Researcher: Which surface of the target does the binder cover?

Modeller: A largely helical face of bS20, a small ribosomal subunit protein, here from Chloroflexota. The face is rich in arginine and lysine. All structures and outcomes here come from computation, with effects judged by interface scores rather than experiment.

Researcher: The target sequence is MPNTKKNPSALKVERRDARKAIYRGIVRSSTRTEIKKVRSLIAAGKLTEAEEALRPALSALDKAAEKGVIHKNNAARRKSRLVAALSKAKELS

The starting antibody Fv is VH: EVKLVESGGGLVQPGGSRKLSCAASGFTISYGEIAWVRQAPGKGPEWVAFILGVGDSKYYADTVTGRFTISRENAKNTLYLEMSSLRSEDTAMYYCAREVDYDINDEYEIYWGQGTSVTVSS VL: DVVMTQTPLSLPVSLGDQASISCRSSQSLLDFDDDNSLHWYLQKPGQSPKLLIYKASNRESGVPDRFSGSGSGTDFTLKISRVEAEDLGVYFCSQDYNVPYTFGGGTKLEIK

Numbering runs sequentially along each chain. HC and LC mark the binder's heavy and light chains, and unmarked residues are the target's. The first step is LC Phe32→Ile, in CDR-L1, where the ring rests against Arg28, Thr31, Arg32, Ile35 and Ile70. What happens?

Modeller: It ranks better and becomes the parent, the design to beat. Isoleucine keeps Arg28 and Thr31, reaches Arg78 and makes a backbone hydrogen bond to Arg32, while LC Asp31 gains packing on Arg78. The smaller side chain may let the loop settle closer.

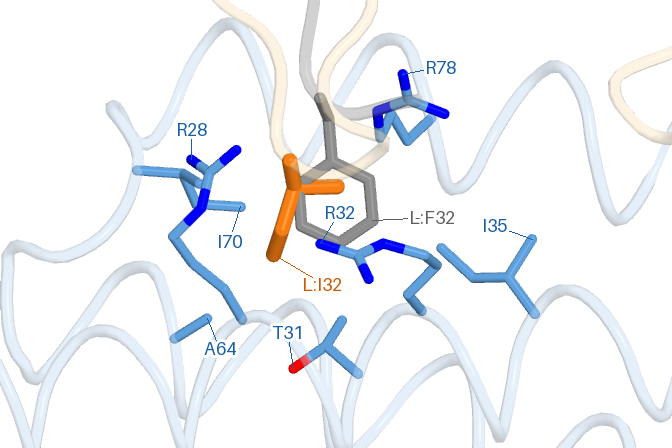
LC Phe32→Ile near Arg28, Thr31, Arg32 and Arg78, with the old side chain gray, the new one orange and target residues blue. In every panel, a dashed line is a polar contact in that particular model; a bond that most other predictions lack is treated as absent in the text.

Researcher: What about LC Tyr97→Leu/Val99→Leu, in CDR-L3? The tyrosine touches Asn74 and makes backbone hydrogen bonds to it and Arg77. The valine meets Asn73 through both packing and a backbone bond.

Modeller: The pair ranks far worse, and no reliable binding mode emerges. This step alone cannot say which substitution is responsible.

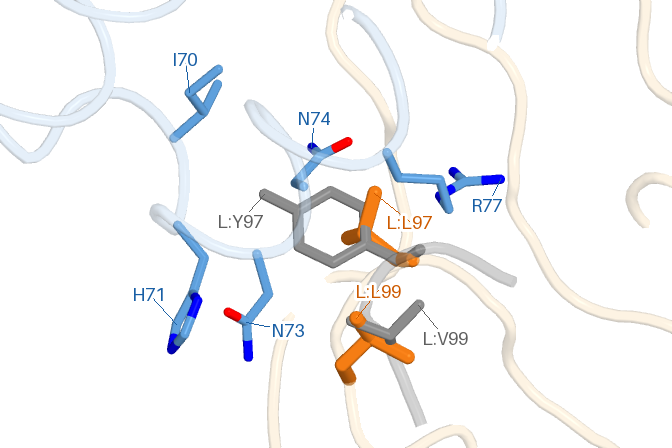
LC Tyr97→Leu/Val99→Leu near Asn73, Asn74 and Arg77.

Researcher: And LC Val99→Leu alone, at that Asn73 contact?

Modeller: It is predicted to be beneficial and is carried forward. Leucine keeps both interactions, so its own contacts don't explain the gain. Elsewhere, HC Leu52 picks up Ser80 and HC Ile104 picks up Ala43, while HC Glu33 loses packing on Arg81. The previous setback now points to LC Tyr97→Leu, alone or in that pairing.

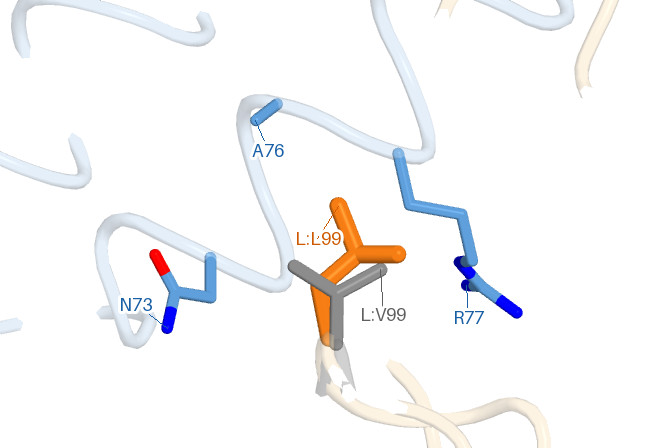
LC Val99→Leu near Asn73, Ala76 and Arg77.

Researcher: LC Asp31 forms salt bridges with Arg77 and Arg78, a hydrogen bond to Asn74 and a backbone bond to Arg28. How does LC Asp31→Gln fare?

Modeller: It is far inferior by the score, with no trustworthy pose. Glutamine is longer and uncharged, so it probably cannot replace a carboxylate that holds two arginines at once.

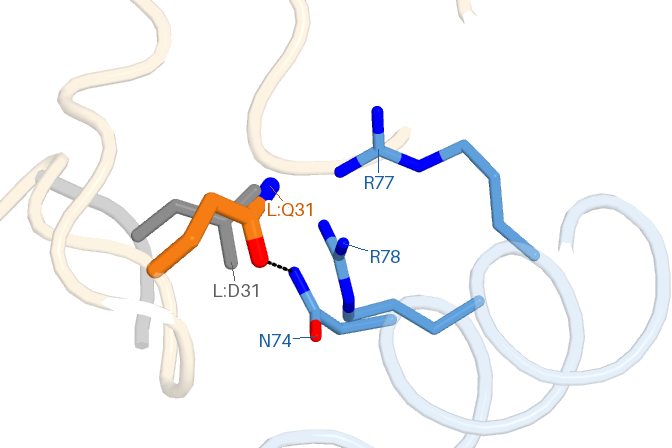
LC Asp31→Gln near Asn74, Arg77 and Arg78.

Researcher: Take LC Tyr97→Asn/Asn98→Ile. The tyrosine lies against Asn74, while the asparagine touches His71 and hydrogen-bonds to the backbone of Asn74.

Modeller: That is predicted to destabilize the complex severely, and the binder's placement becomes uncertain. Losing the aromatic ring or the hydrogen-bonding amide could each be to blame.

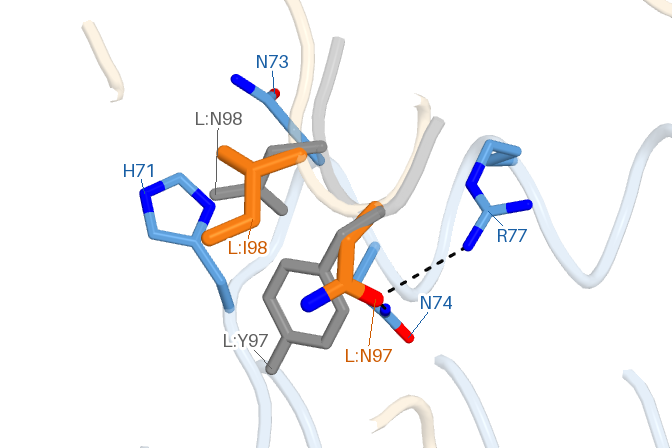
LC Tyr97→Asn/Asn98→Ile near His71, Asn73 and Asn74.

Researcher: What of HC Leu52→Phe/Asp101→Gly? The leucine, in CDR-H2, sits on Ala76 and Ser80, and the aspartate, in CDR-H3, only grazes Arg81.

Modeller: It ranks far worse, without a credible pose. The ring may crowd the helix, or glycine may loosen CDR-H3.

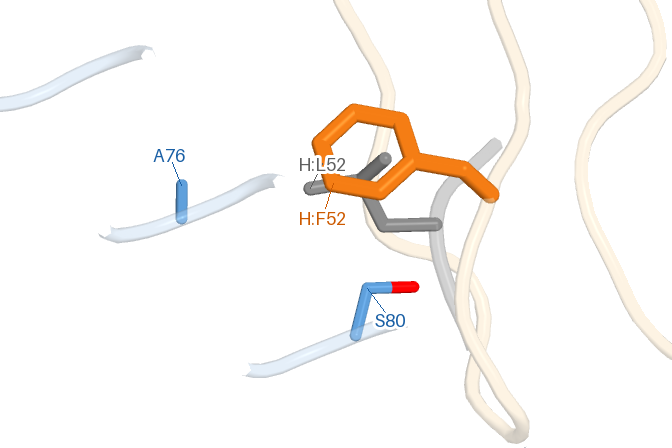
HC Leu52→Phe near Ala76 and Ser80.

Researcher: Consider HC Glu99→Ile with LC Tyr97→Leu. The glutamate has a backbone hydrogen bond to Arg81, and the tyrosine contacts Asn74.

Modeller: The combination is predicted to be strongly deleterious. Isoleucine hardly reaches Arg81, though leucine still meets Asn74 and makes a backbone bond to Arg77. Removing an acid near Arg81 may hurt, but the tyrosine is also gone, so the cause stays open.

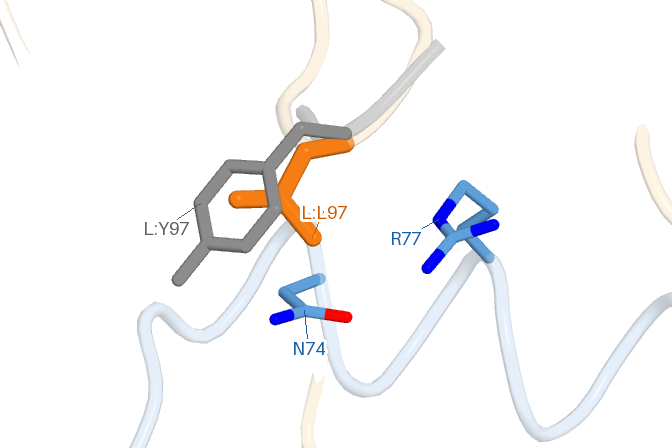
LC Tyr97→Leu near Asn74 and Arg77.

Researcher: LC Asp33 makes a salt bridge with Arg78. What does LC Asp33→Glu do?

Modeller: It ranks far worse, and no dependable pose is found. The charge is unchanged, so perhaps the extra methylene puts the carboxylate somewhere unfavorable.

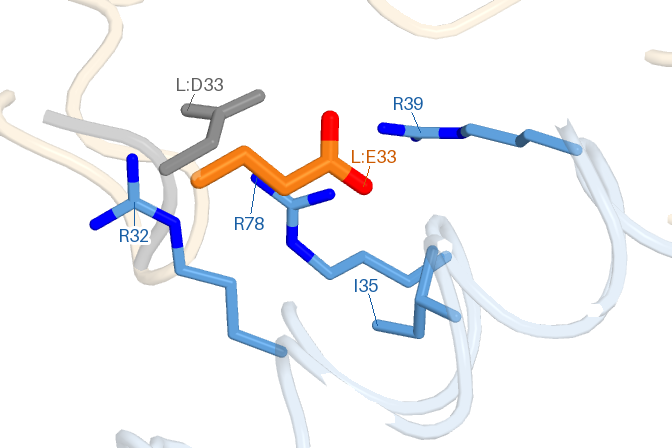
LC Asp33→Glu on the parent's pose, near Arg32, Ile35, Arg39 and Arg78.

Researcher: How about HC Ile104→Trp with LC Tyr97→Thr? The isoleucine nestles against Arg39, Ile42 and Ala43, and the tyrosine against Asn74.

Modeller: By the score this is far inferior, and the docking is unresolved. Tryptophan may be too bulky, although every variant lacking LC Tyr97 has fared badly.

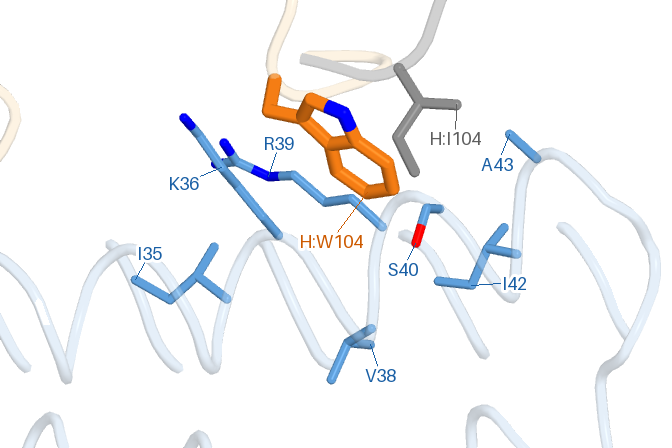
HC Ile104→Trp on the parent's pose, near Arg39, Ile42 and Ala43.

Researcher: And HC Ile104→Phe by itself, starting from those same contacts?

Modeller: It ranks worse. The ring keeps Arg39 but trades Ile42 and Ala43 for Ile35 and Ala85. That suggests a branched aliphatic side chain fits the original spot better than a flat ring.

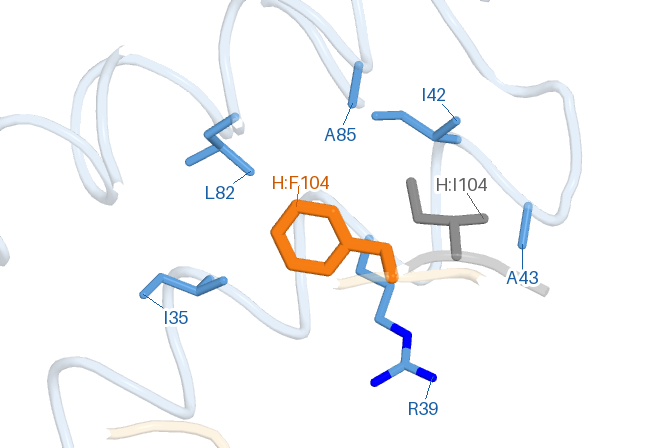
HC Ile104→Phe near Ile35, Arg39, Ile42, Ala43 and Ala85.

Researcher: What about HC Tyr102→His with LC Asp33→Val? The tyrosine covers Ala84, Ala85 and Lys88, and the aspartate pairs with Arg78.

Modeller: This is predicted to be deleterious. Histidine retains only Ala85, and valine exchanges the salt bridge for contact with Ile35. HC Tyr31 also loses Ala84, Lys88 and its hydrogen bond to Glu91, which it now packs against. Thinner coverage of that helix is a plausible cause, though valine may contribute.

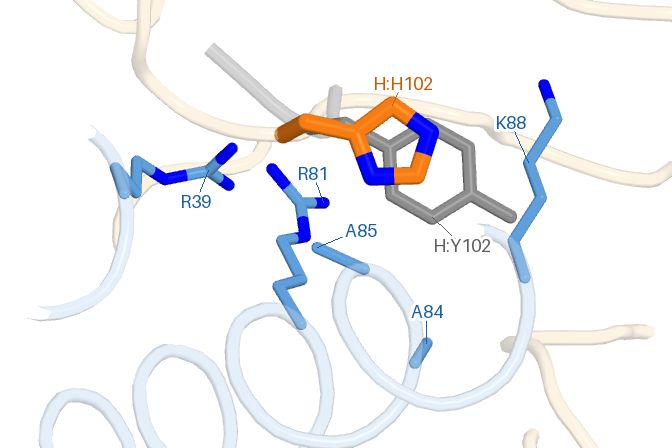
HC Tyr102→His near Ala84, Ala85 and Lys88.

Researcher: Where does HC Leu52→Trp land, given the leucine's contacts with Ala76 and Ser80?

Modeller: Far worse in the ranking, with no convincing pose. Small target residues let the binder approach closely, probably leaving no room for an indole. The earlier phenylalanine pairing fits that reading.

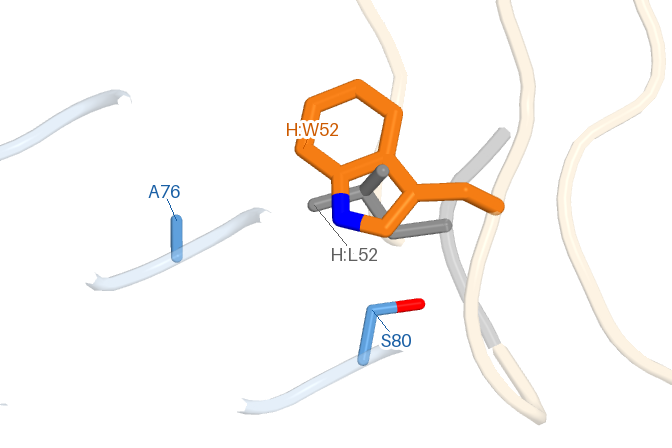
HC Leu52→Trp near Ala76 and Ser80.

Researcher: Take LC Asp35→Tyr/Ser37→Tyr, in CDR-L1. The aspartate has no consistent target contact, and the serine just brushes Arg77.

Modeller: The pair is predicted to stabilize the complex and becomes the parent. LC Tyr37 lies against Arg77, while LC Tyr35 still has no stable partner. HC Glu33 regains packing on Arg81, and LC Asn98 adds Asn73. Aromatic rings pair well with arginine, which may explain the gain, but neither substitution is tested alone.

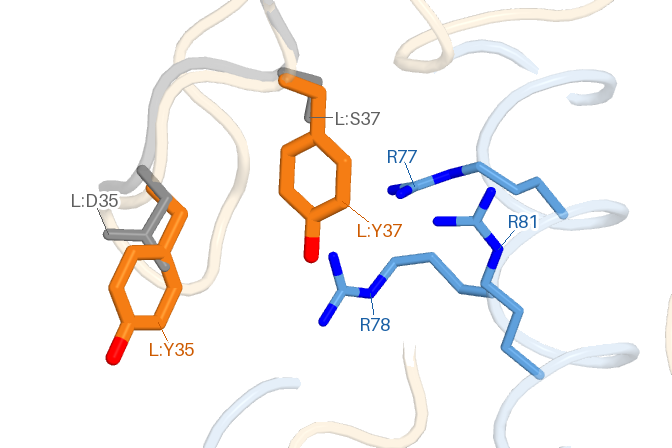
LC Asp35→Tyr/Ser37→Tyr near Arg77, Arg78 and Arg81.

Researcher: How does HC Asp103→Glu with LC Tyr101→Asp compare? The aspartate packs against Arg39 and forms a salt bridge with it, and the tyrosine rests on Arg77.

Modeller: It is inferior by the score, despite more charge pairing. HC Glu103 bridges Arg39 and Arg78, LC Asp101, HC Glu33 and HC Glu99 all pair with Arg77, and HC Glu99 also pairs with Arg81. However, HC Ile104 loses Arg39 and HC Tyr31 loses Ala84. Burying clustered acids may cost more than it returns, especially without the tyrosine's packing.

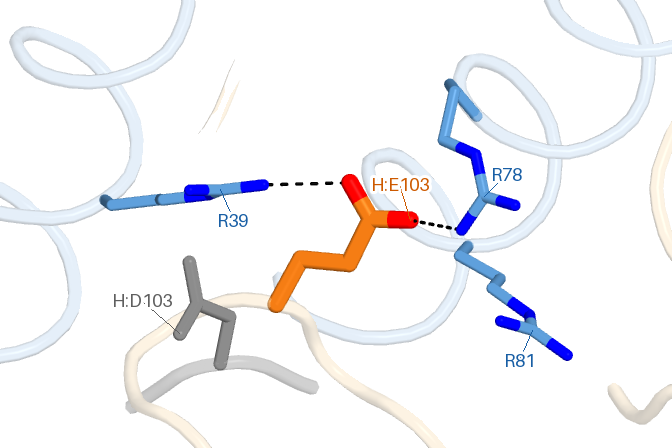
HC Asp103→Glu near Arg39, Arg78 and Arg81.

Researcher: What of HC Glu33→Arg/Ile104→Tyr? The glutamate, in CDR-H1, forms a salt bridge with Arg81, and the isoleucine touches Arg39 and Ile42.

Modeller: The predicted effect is severely deleterious, and no pose can be trusted. Arginine would be expected to repel Arg81, and tyrosine puts a ring where phenylalanine already ranks worse. Both may contribute.

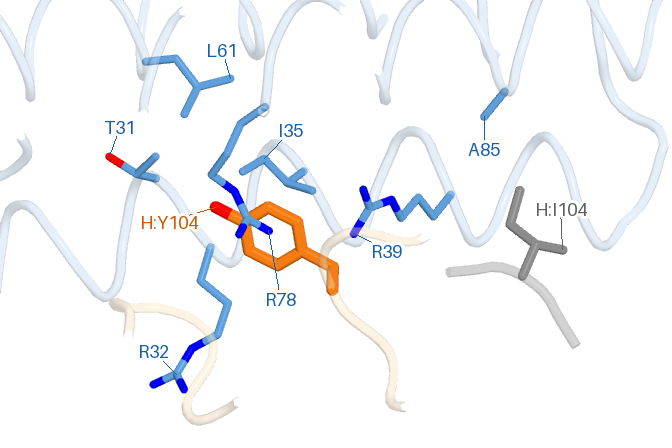
HC Ile104→Tyr on the parent's pose, near Ile35, Arg39 and Ala85.

Researcher: And HC Asp103→Glu with LC Asp33→Met? The HC aspartate pairs with Arg39, the LC one with Arg78.

Modeller: This ranks better and is kept. HC Glu103 bridges both arginines, while methionine lies across Arg32, Ile35, Lys36 and Arg78. LC Ile32 gains Ile70 and a backbone bond to Arg28, though LC Asp31 loses its bond to Asn74. The substitutions may cooperate, with glutamate taking over Arg78 and freeing LC position 33 for broad nonpolar contact. Neither can claim the credit alone.

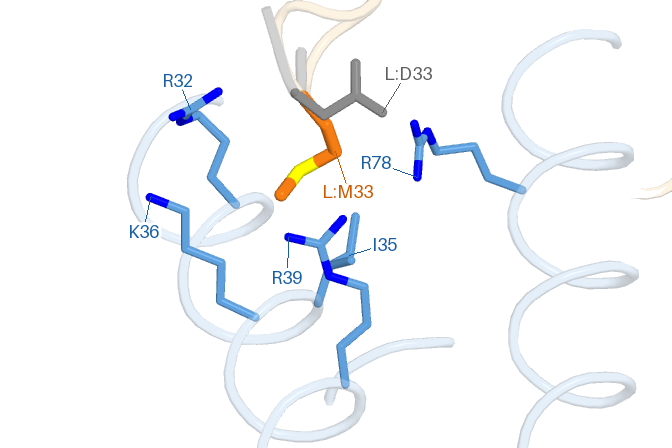
LC Asp33→Met near Arg32, Ile35, Lys36 and Arg78.

Researcher: Which design is best overall?

Modeller: That one, carrying HC Asp103→Glu and LC Phe32→Ile/Asp33→Met/Asp35→Tyr/Ser37→Tyr/Val99→Leu. It ranks far better than the start, and its interface is predicted with confidence.

Its sequence is VH: EVKLVESGGGLVQPGGSRKLSCAASGFTISYGEIAWVRQAPGKGPEWVAFILGVGDSKYYADTVTGRFTISRENAKNTLYLEMSSLRSEDTAMYYCAREVDYEINDEYEIYWGQGTSVTVSS VL: DVVMTQTPLSLPVSLGDQASISCRSSQSLLDIMDYNYLHWYLQKPGQSPKLLIYKASNRESGVPDRFSGSGSGTDFTLKISRVEAEDLGVYFCSQDYNLPYTFGGGTKLEIK

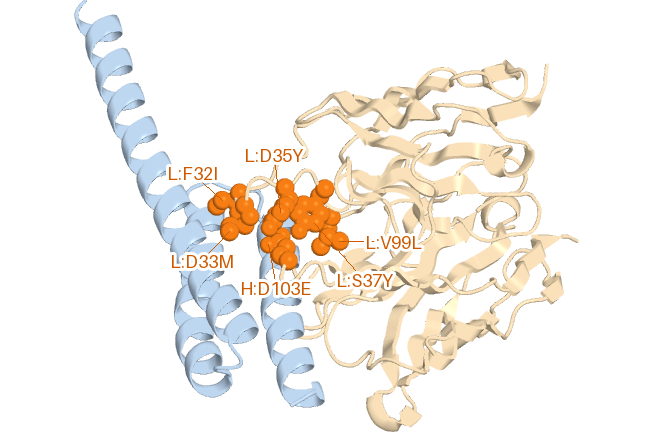
The whole final complex, with the target pale blue, the binder pale orange and side chains that differ from the start as orange spheres.

Researcher: So what does this target want from a binder?

Modeller: The predictions favor well-placed acids facing its arginines: LC Asp31 at Arg77 and Arg78, HC Glu103 at Arg39 and Arg78, HC Glu33 and LC Asp96 at Arg81, and LC Asp34 at Arg28 and Arg32. Around these, they favor aliphatic side chains at LC 32, 33 and 99 and HC 52 and 104. The best design also has tyrosines at LC 37 and 101 against Arg77, LC 97 against Asn74, and HC 31 and 102 along the helix around Ala84 and Lys88, though the evidence for them comes from combined substitutions or contacts alone.

The predictions disfavor large rings at HC 52 and 104, neutralizing LC Asp31 and glutamate at LC 33. Less certainly, they warn against replacing LC Tyr97, putting a positive charge opposite Arg81, or trading aromatic packing for extra salt bridges.